# Fitting a nanobody to a VapC toxin

The target is a VapC family toxin from a type II toxin-antitoxin system of an unclassified Sphingomonas. The site, built from helices and adjoining loops, mixes acidic, basic and nonpolar side chains. A binder must cover the nonpolar ones while repaying each polar group for the water it displaces. Every structure and binding effect here is computed, and none is measured.

Target sequence: MIVVDASLAVKWFLTEPDSNLALDLLERAEPDLCGPHFLGQEVCRALVAAANARRVEAVTARSAIRVWLARIESGQMPLHPVDWRMVQRATNIAIDLGHPLADCIYLALAIELDCELATCDAKFQAKASAVYPRVRLLSDFN

Starting nanobody (VHH) sequence: DVQLQESGGGLVQAGGSLRLSCAASGSIEGFLSMGWWRQAPGKEREFVARIRVVGLLGLADSVKGRFTISIDSAENTLALQMNRLKPEDTAVYYCFAHELNRYWGQGTQVTVSS

Numbering runs sequentially along each chain and follows no antibody scheme. Mutations are always in the binder, and each variant is made from and compared with the baseline, the best design so far.

## 1. V54S and G58K

Which is predicted to bind more strongly, the starting design or a variant with V54S and G58K in CDR2?

The variant appears stronger and becomes the baseline. G58 only grazes the target's N20, whereas lysine packs against it and forms a salt bridge with the target's D24. Position 54 stays peripheral, trading a brush with the target's T15 for light contact with its F13 and T60. The new charge pair is a plausible cause, but neither mutation is tested alone.

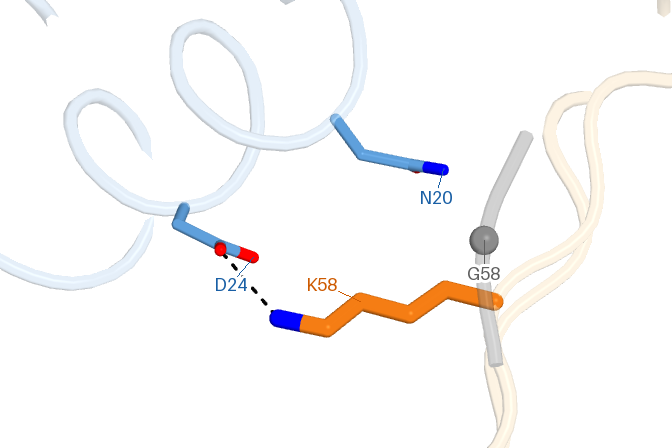
G58K beside the target's N20 and D24, with the old side chain gray, the new one orange and target residues blue. In every panel, a dashed line is a polar contact in that particular model; a bond that most other predictions lack is treated as absent in the text.

## 2. R52L and L57Y

Do R52L and L57Y in CDR2 leave the target more firmly bound in the model?

No, far less firmly. R52 hydrogen-bonds to the target's T15 and the backbone of its K11, W12 and L14, and packs on its F13, L14 and L23. Leucine keeps only the L23 contact. Position 57 retains its backbone hydrogen bond to the target's N20, so losing arginine's hydrogen-bond donors is the likelier cause.

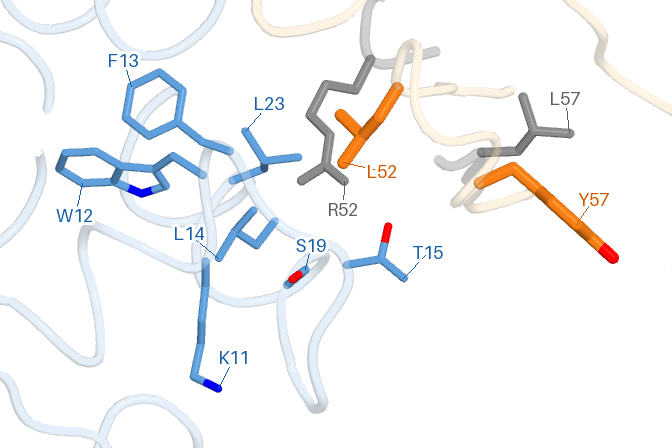
R52L and L57Y with the target's K11, W12, F13, L14, T15, S19 and L23.

## 3. L32N

Is predicted binding worse or better with L32N in CDR1?

Much worse. L32 rests against the target's F13 and L23, and with asparagine there is no reliable placement of the binder. An amide is probably a poor match for this oily patch, which offers little to replace its bonds to water.

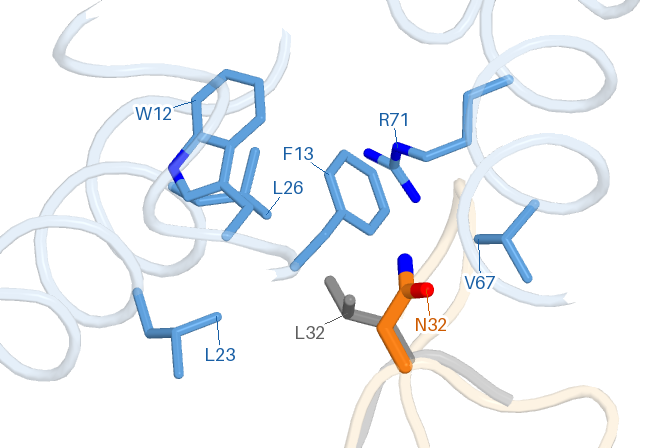
L32N laid onto the earlier design's pose, near the target's W12, F13, L23, L26, V67 and R71.

## 4. L56E

Briefly, what is L56E in CDR2 expected to do to binding?

It impairs predicted binding severely. L56 lies against the target's S19 and N20, while the variant has no dependable docked arrangement. Although those neighbors are polar, a carboxylate may be costly to bury beside them, especially on an already acidic stretch of the target.

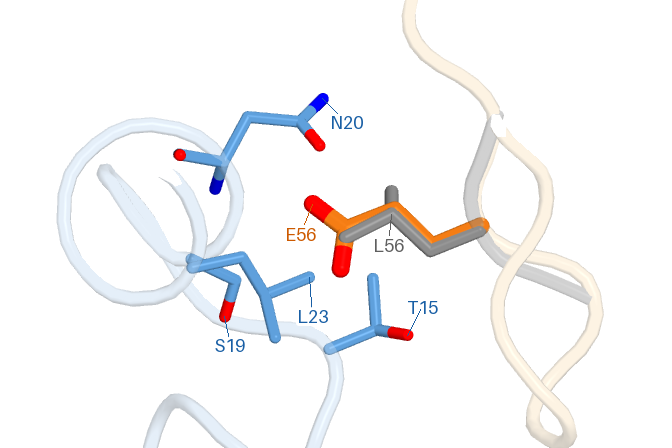
L56E laid onto the earlier design's pose, near the target's T15, S19, N20 and L23.

## 5. S33N and L56Y

True or false: S33N in CDR1 with L56Y in CDR2 costs predicted binding.

True, and the loss is large. In the baseline, S33 just reaches the target's E27, and L56 packs on its S19 and N20. The variant's position on the target is too uncertain to assign contacts. Both replacements are bigger and could crowd the interface, but their effects cannot be separated.

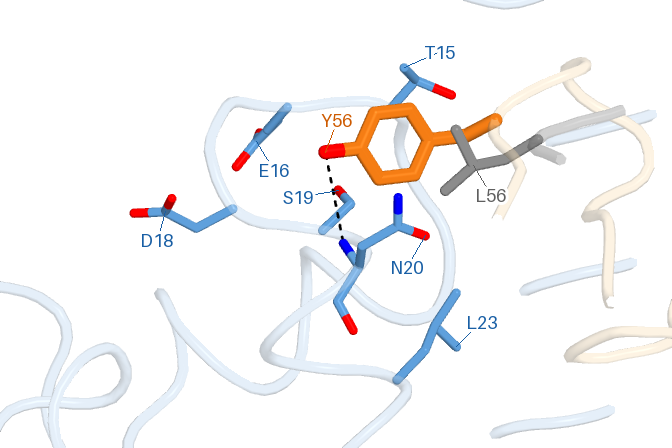
L56Y with the target's T15, E16, D18, S19, N20 and L23.

## 6. L100K

With L100K in CDR3, is the modelled complex more or less stable?

About equally stable, so the baseline stays. L100 packs on the target's A70, R71 and S74, and lysine keeps only S74. Leucine's extra packing apparently contributes little overall, and the position may be open enough for a charge to stay in water.

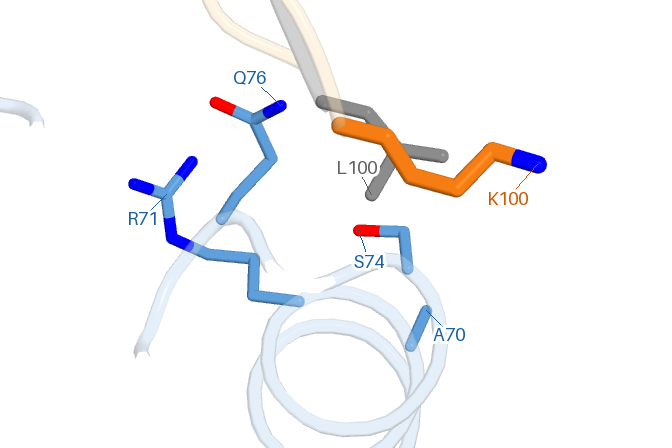
L100K with the target's A70, R71, S74 and Q76.

## 7. N101E

Which is predicted to bind more strongly, the baseline or N101E in CDR3?

Neither; they look equivalent, and N101 stays. It hydrogen-bonds to the target's Q76, which glutamate hardly reaches. That bond seems dispensable, perhaps because water satisfies both partners about as well.

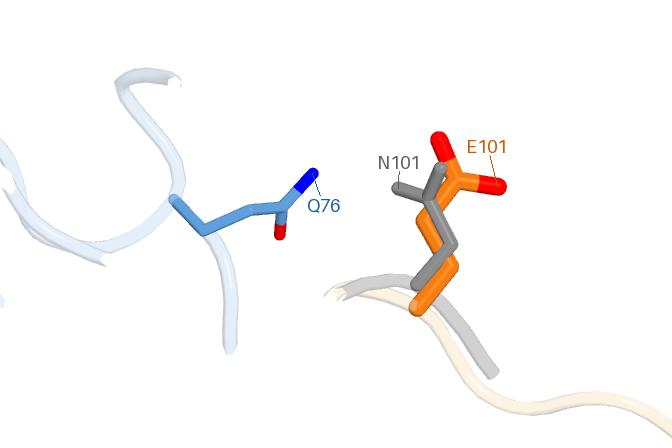
N101E beside the target's Q76.

## 8. R50S

Does R50S in CDR2 give a firmer predicted hold on the target?

No, a far weaker one. R50 forms salt bridges with the target's D24 and E27, hydrogen-bonds to the side chain and backbone of its N20, and packs on its L23 and E27. With serine, no trustworthy complex emerges. Its short, neutral side chain presumably cannot span this acidic helix face as arginine does.

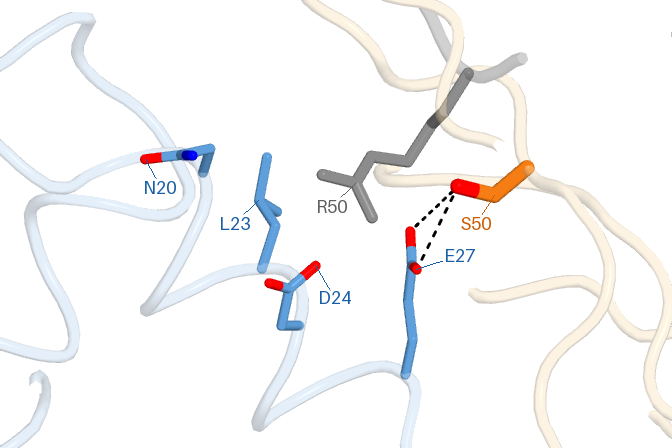
R50S with the target's N20, L23, D24 and E27.

## 9. L32F and R50K

Is computed binding worse or better with L32F in CDR1 and R50K in CDR2?

Far worse. The binder no longer settles convincingly, although position 32 stays nonpolar and position 50 positive. Phenylalanine may be too bulky for leucine's place against the target's F13 and L23. Lysine may be unable to reproduce arginine's forked network with the target's N20, D24 and E27. Either or both could be responsible.

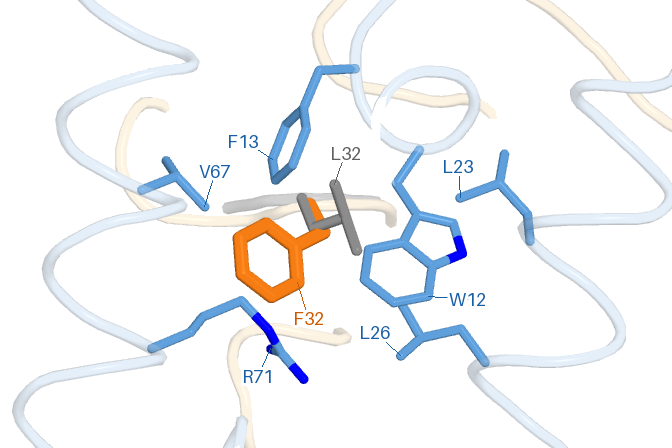
L32F laid onto the earlier design's pose, near the target's W12, F13, L23, L26, V67 and R71.

## 10. L100V

What is the predicted effect on binding of L100V in CDR3?

It improves, and this variant becomes the baseline. Valine keeps the packing on the target's A70 and R71, gives up its S74, and adds a backbone hydrogen bond to its R71. Elsewhere, the binder's S54 and L56 engage the target's T15, while its L32 and R52 lose some packing. The shorter side chain may let the binder seat a little differently.

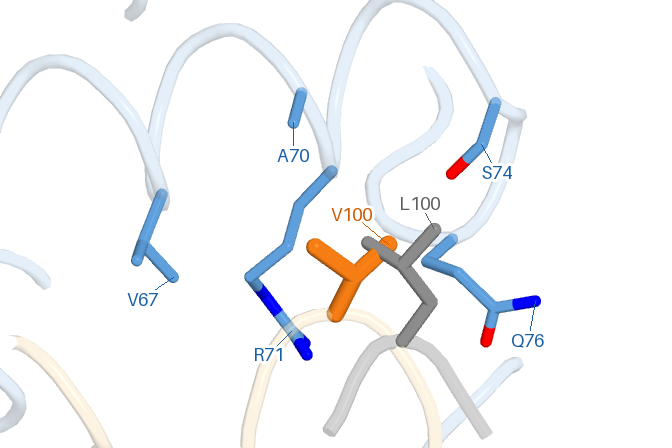
L100V with the target's V67, A70, R71, S74 and Q76.

## 11. R52E

True or false: R52E in CDR2 sacrifices some predicted binding.

True, a great deal of it. R52 here hydrogen-bonds to the backbone of the target's W12 and L14 and packs on its F13; the variant has no credible docking. Backbone carbonyls need donors, which glutamate lacks. Together with variant 2, this suggests that arginine's donor groups matter here.

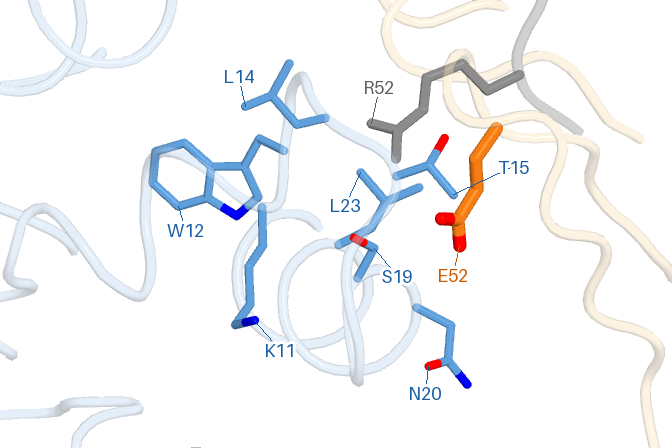
R52E with the target's K11, W12, L14, T15, S19, N20 and L23.

## 12. R50N and L56Q

Do R50N and L56Q in CDR2 make the modelled complex more or less stable?

Much less stable. N50 makes no lasting contact, forfeiting arginine's network with the target's N20, L23, D24 and E27. Q56 keeps the target's N20 but loses its T15 and S19. The binder's R52 also leaves the target backbone and pairs with the target's D24. Given variant 8, losing R50 could suffice, so glutamine's own cost is unknown.

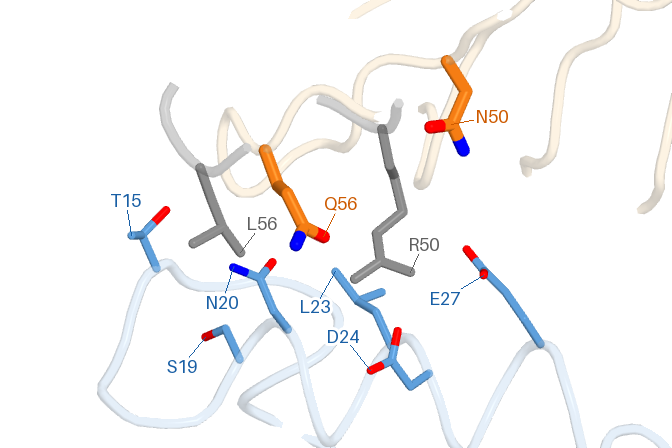
R50N and L56Q with the target's T15, S19, N20, L23, D24 and E27.

## 13. K58N and N101H

Which is predicted to bind more strongly, the baseline or K58N in CDR2 with N101H in CDR3?

The baseline, by a wide margin. N58 still packs on the target's N20 but cannot form the salt bridge with its D24. H101 packs on the target's Q76 instead of hydrogen-bonding to it. Since that bond seems expendable in variant 7, the lost charge pair is the stronger suspect, though histidine may contribute.

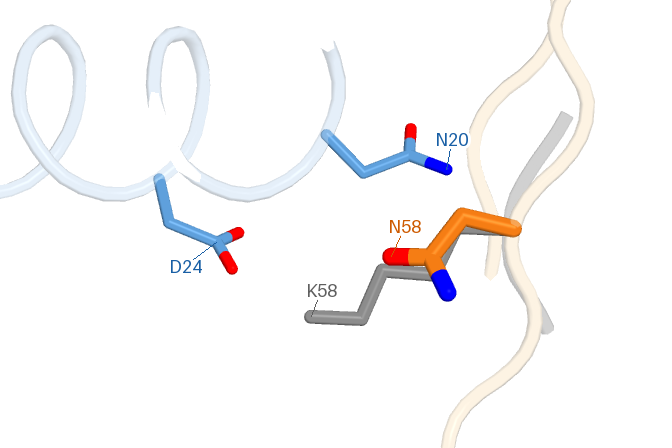
K58N beside the target's N20 and D24.

## 14. E99S

Is the target held more firmly in the model with E99S in CDR3?

Yes, more firmly, and the variant becomes the baseline. Serine gives up glutamate's packing on the target's V67 but keeps the backbone hydrogen bond to its R71. The binder's E29 gains packing on the target's T60 and S63. Removing a charge from beside nonpolar V67 may help, as may the extra room.

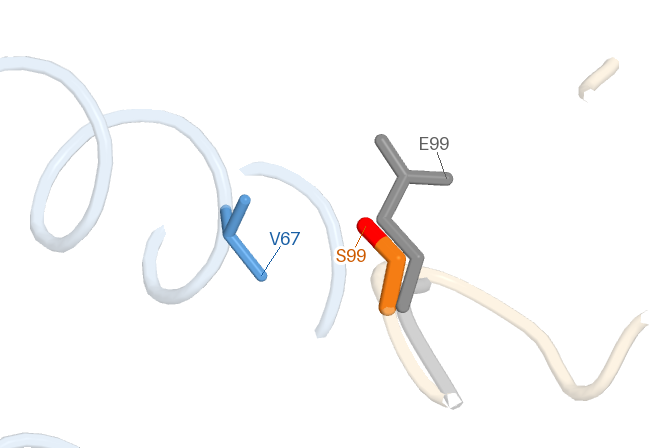
E99S beside the target's V67.

## 15. H98Q

Is predicted binding worse or better with H98Q in CDR3?

Worse. Both side chains pack on the target's L26, but only histidine hydrogen-bonds to its E30. The binder's E29 also loses its hold on the target's T60 and S63. The rigid ring may present a donor more precisely than a flexible amide does.

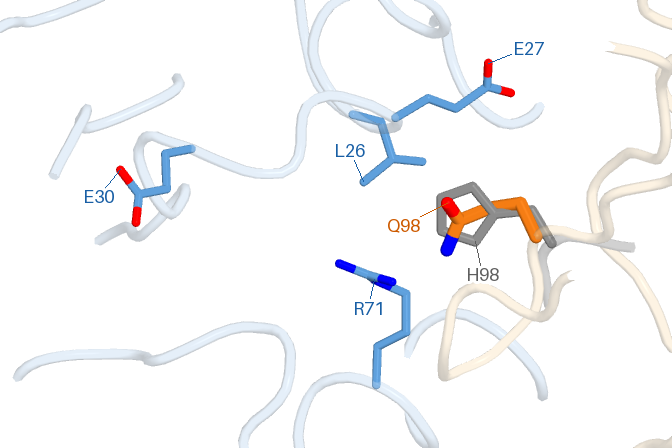
H98Q with the target's L26, E27, E30 and R71.

## 16. S33G

What does S33G in CDR1 do to computed binding?

It impairs computed binding. S33 only skims the target's E27, and glycine makes no persistent contact, while the binder's E29 loses packing on the target's T60. These small changes do not clearly explain the result. Glycine may loosen the loop beside the binder's L32.

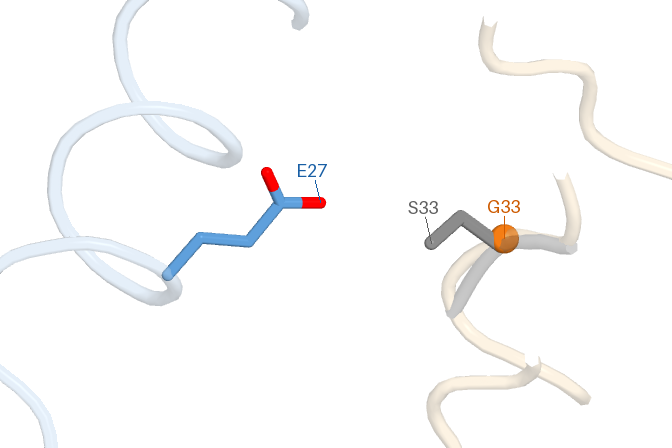
S33G beside the target's E27.

## 17. V100L

True or false: V100L in CDR3 lowers predicted binding.

True, binding is predicted to fall. Leucine matches valine's packing on the target's A70 and R71 and its backbone hydrogen bond to R71, so local contacts do not explain the drop. Farther away, the binder's E29 releases the target's T60 and S63. As in variant 10, side-chain size may affect how the whole binder sits.

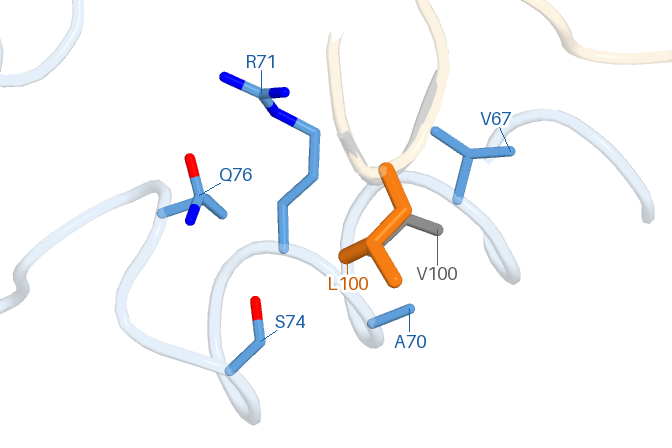
V100L with the target's V67, A70, R71, S74 and Q76.

## 18. G30E and L32I

With G30E and L32I in CDR1, is the modelled complex more or less stable?

About equally stable, so neither is kept. G30 lightly touches the target's F13, S63, A64 and V67, whereas glutamate forms a salt bridge with its R66. L32 packs on the target's W12, F13 and R71, and isoleucine on its F13, L26 and V67. The binder's E29 loses the target's T60 and S63, so gains and losses may cancel.

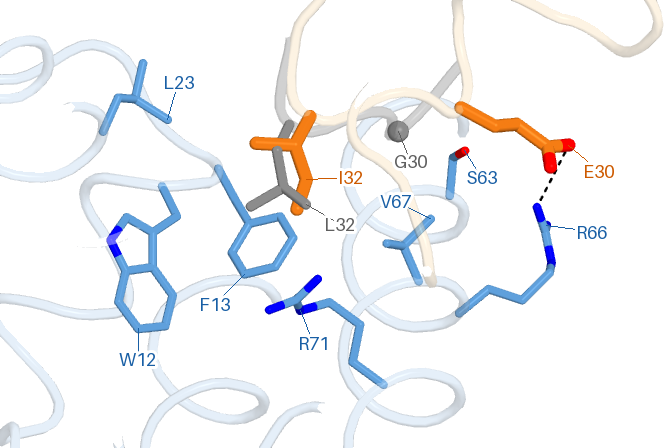
L32I and G30E with the target's W12, F13, L23, S63, R66, V67 and R71.

## What the target asks of a binder

The best design is variant 14, which carries V54S, G58K, E99S and L100V. Its interface is modelled with confidence, and its predicted binding is far better than that of the starting design.

Final sequence: DVQLQESGGGLVQAGGSLRLSCAASGSIEGFLSMGWWRQAPGKEREFVARIRVSGLLKLADSVKGRFTISIDSAENTLALQMNRLKPEDTAVYYCFAHSVNRYWGQGTQVTVSS

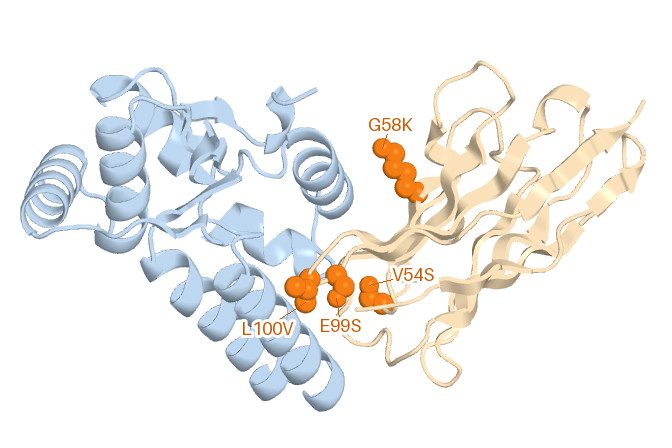
The final complex, with the target pale blue, the binder pale orange and side chains that differ from the start as orange spheres.

The predictions favor a positively charged CDR2 rich in hydrogen-bond donors. R50 spans the target's N20, D24 and E27, R52 bonds to the target backbone at K11, W12 and L14, and K58 pairs with the target's D24. Every variant that replaces one of these fares far worse, though K58 is replaced only alongside another mutation.

They also favor medium-sized aliphatic side chains: leucine, or possibly isoleucine, at 32 against the target's F13, and leucine at 56 against its T15, S19 and N20. Serine is preferred to glycine at 33. In CDR3, histidine suits 98, facing the target's L26 and E30, while compact serine at 99 and valine at 100 suit the helix around its R71. Position 101 tolerates glutamate.

The changes to avoid, by these predictions, are removing the CDR2 positive charges, putting a polar amide at 32 or an acid at 52 or 56, and restoring the longer side chains at 99 and 100.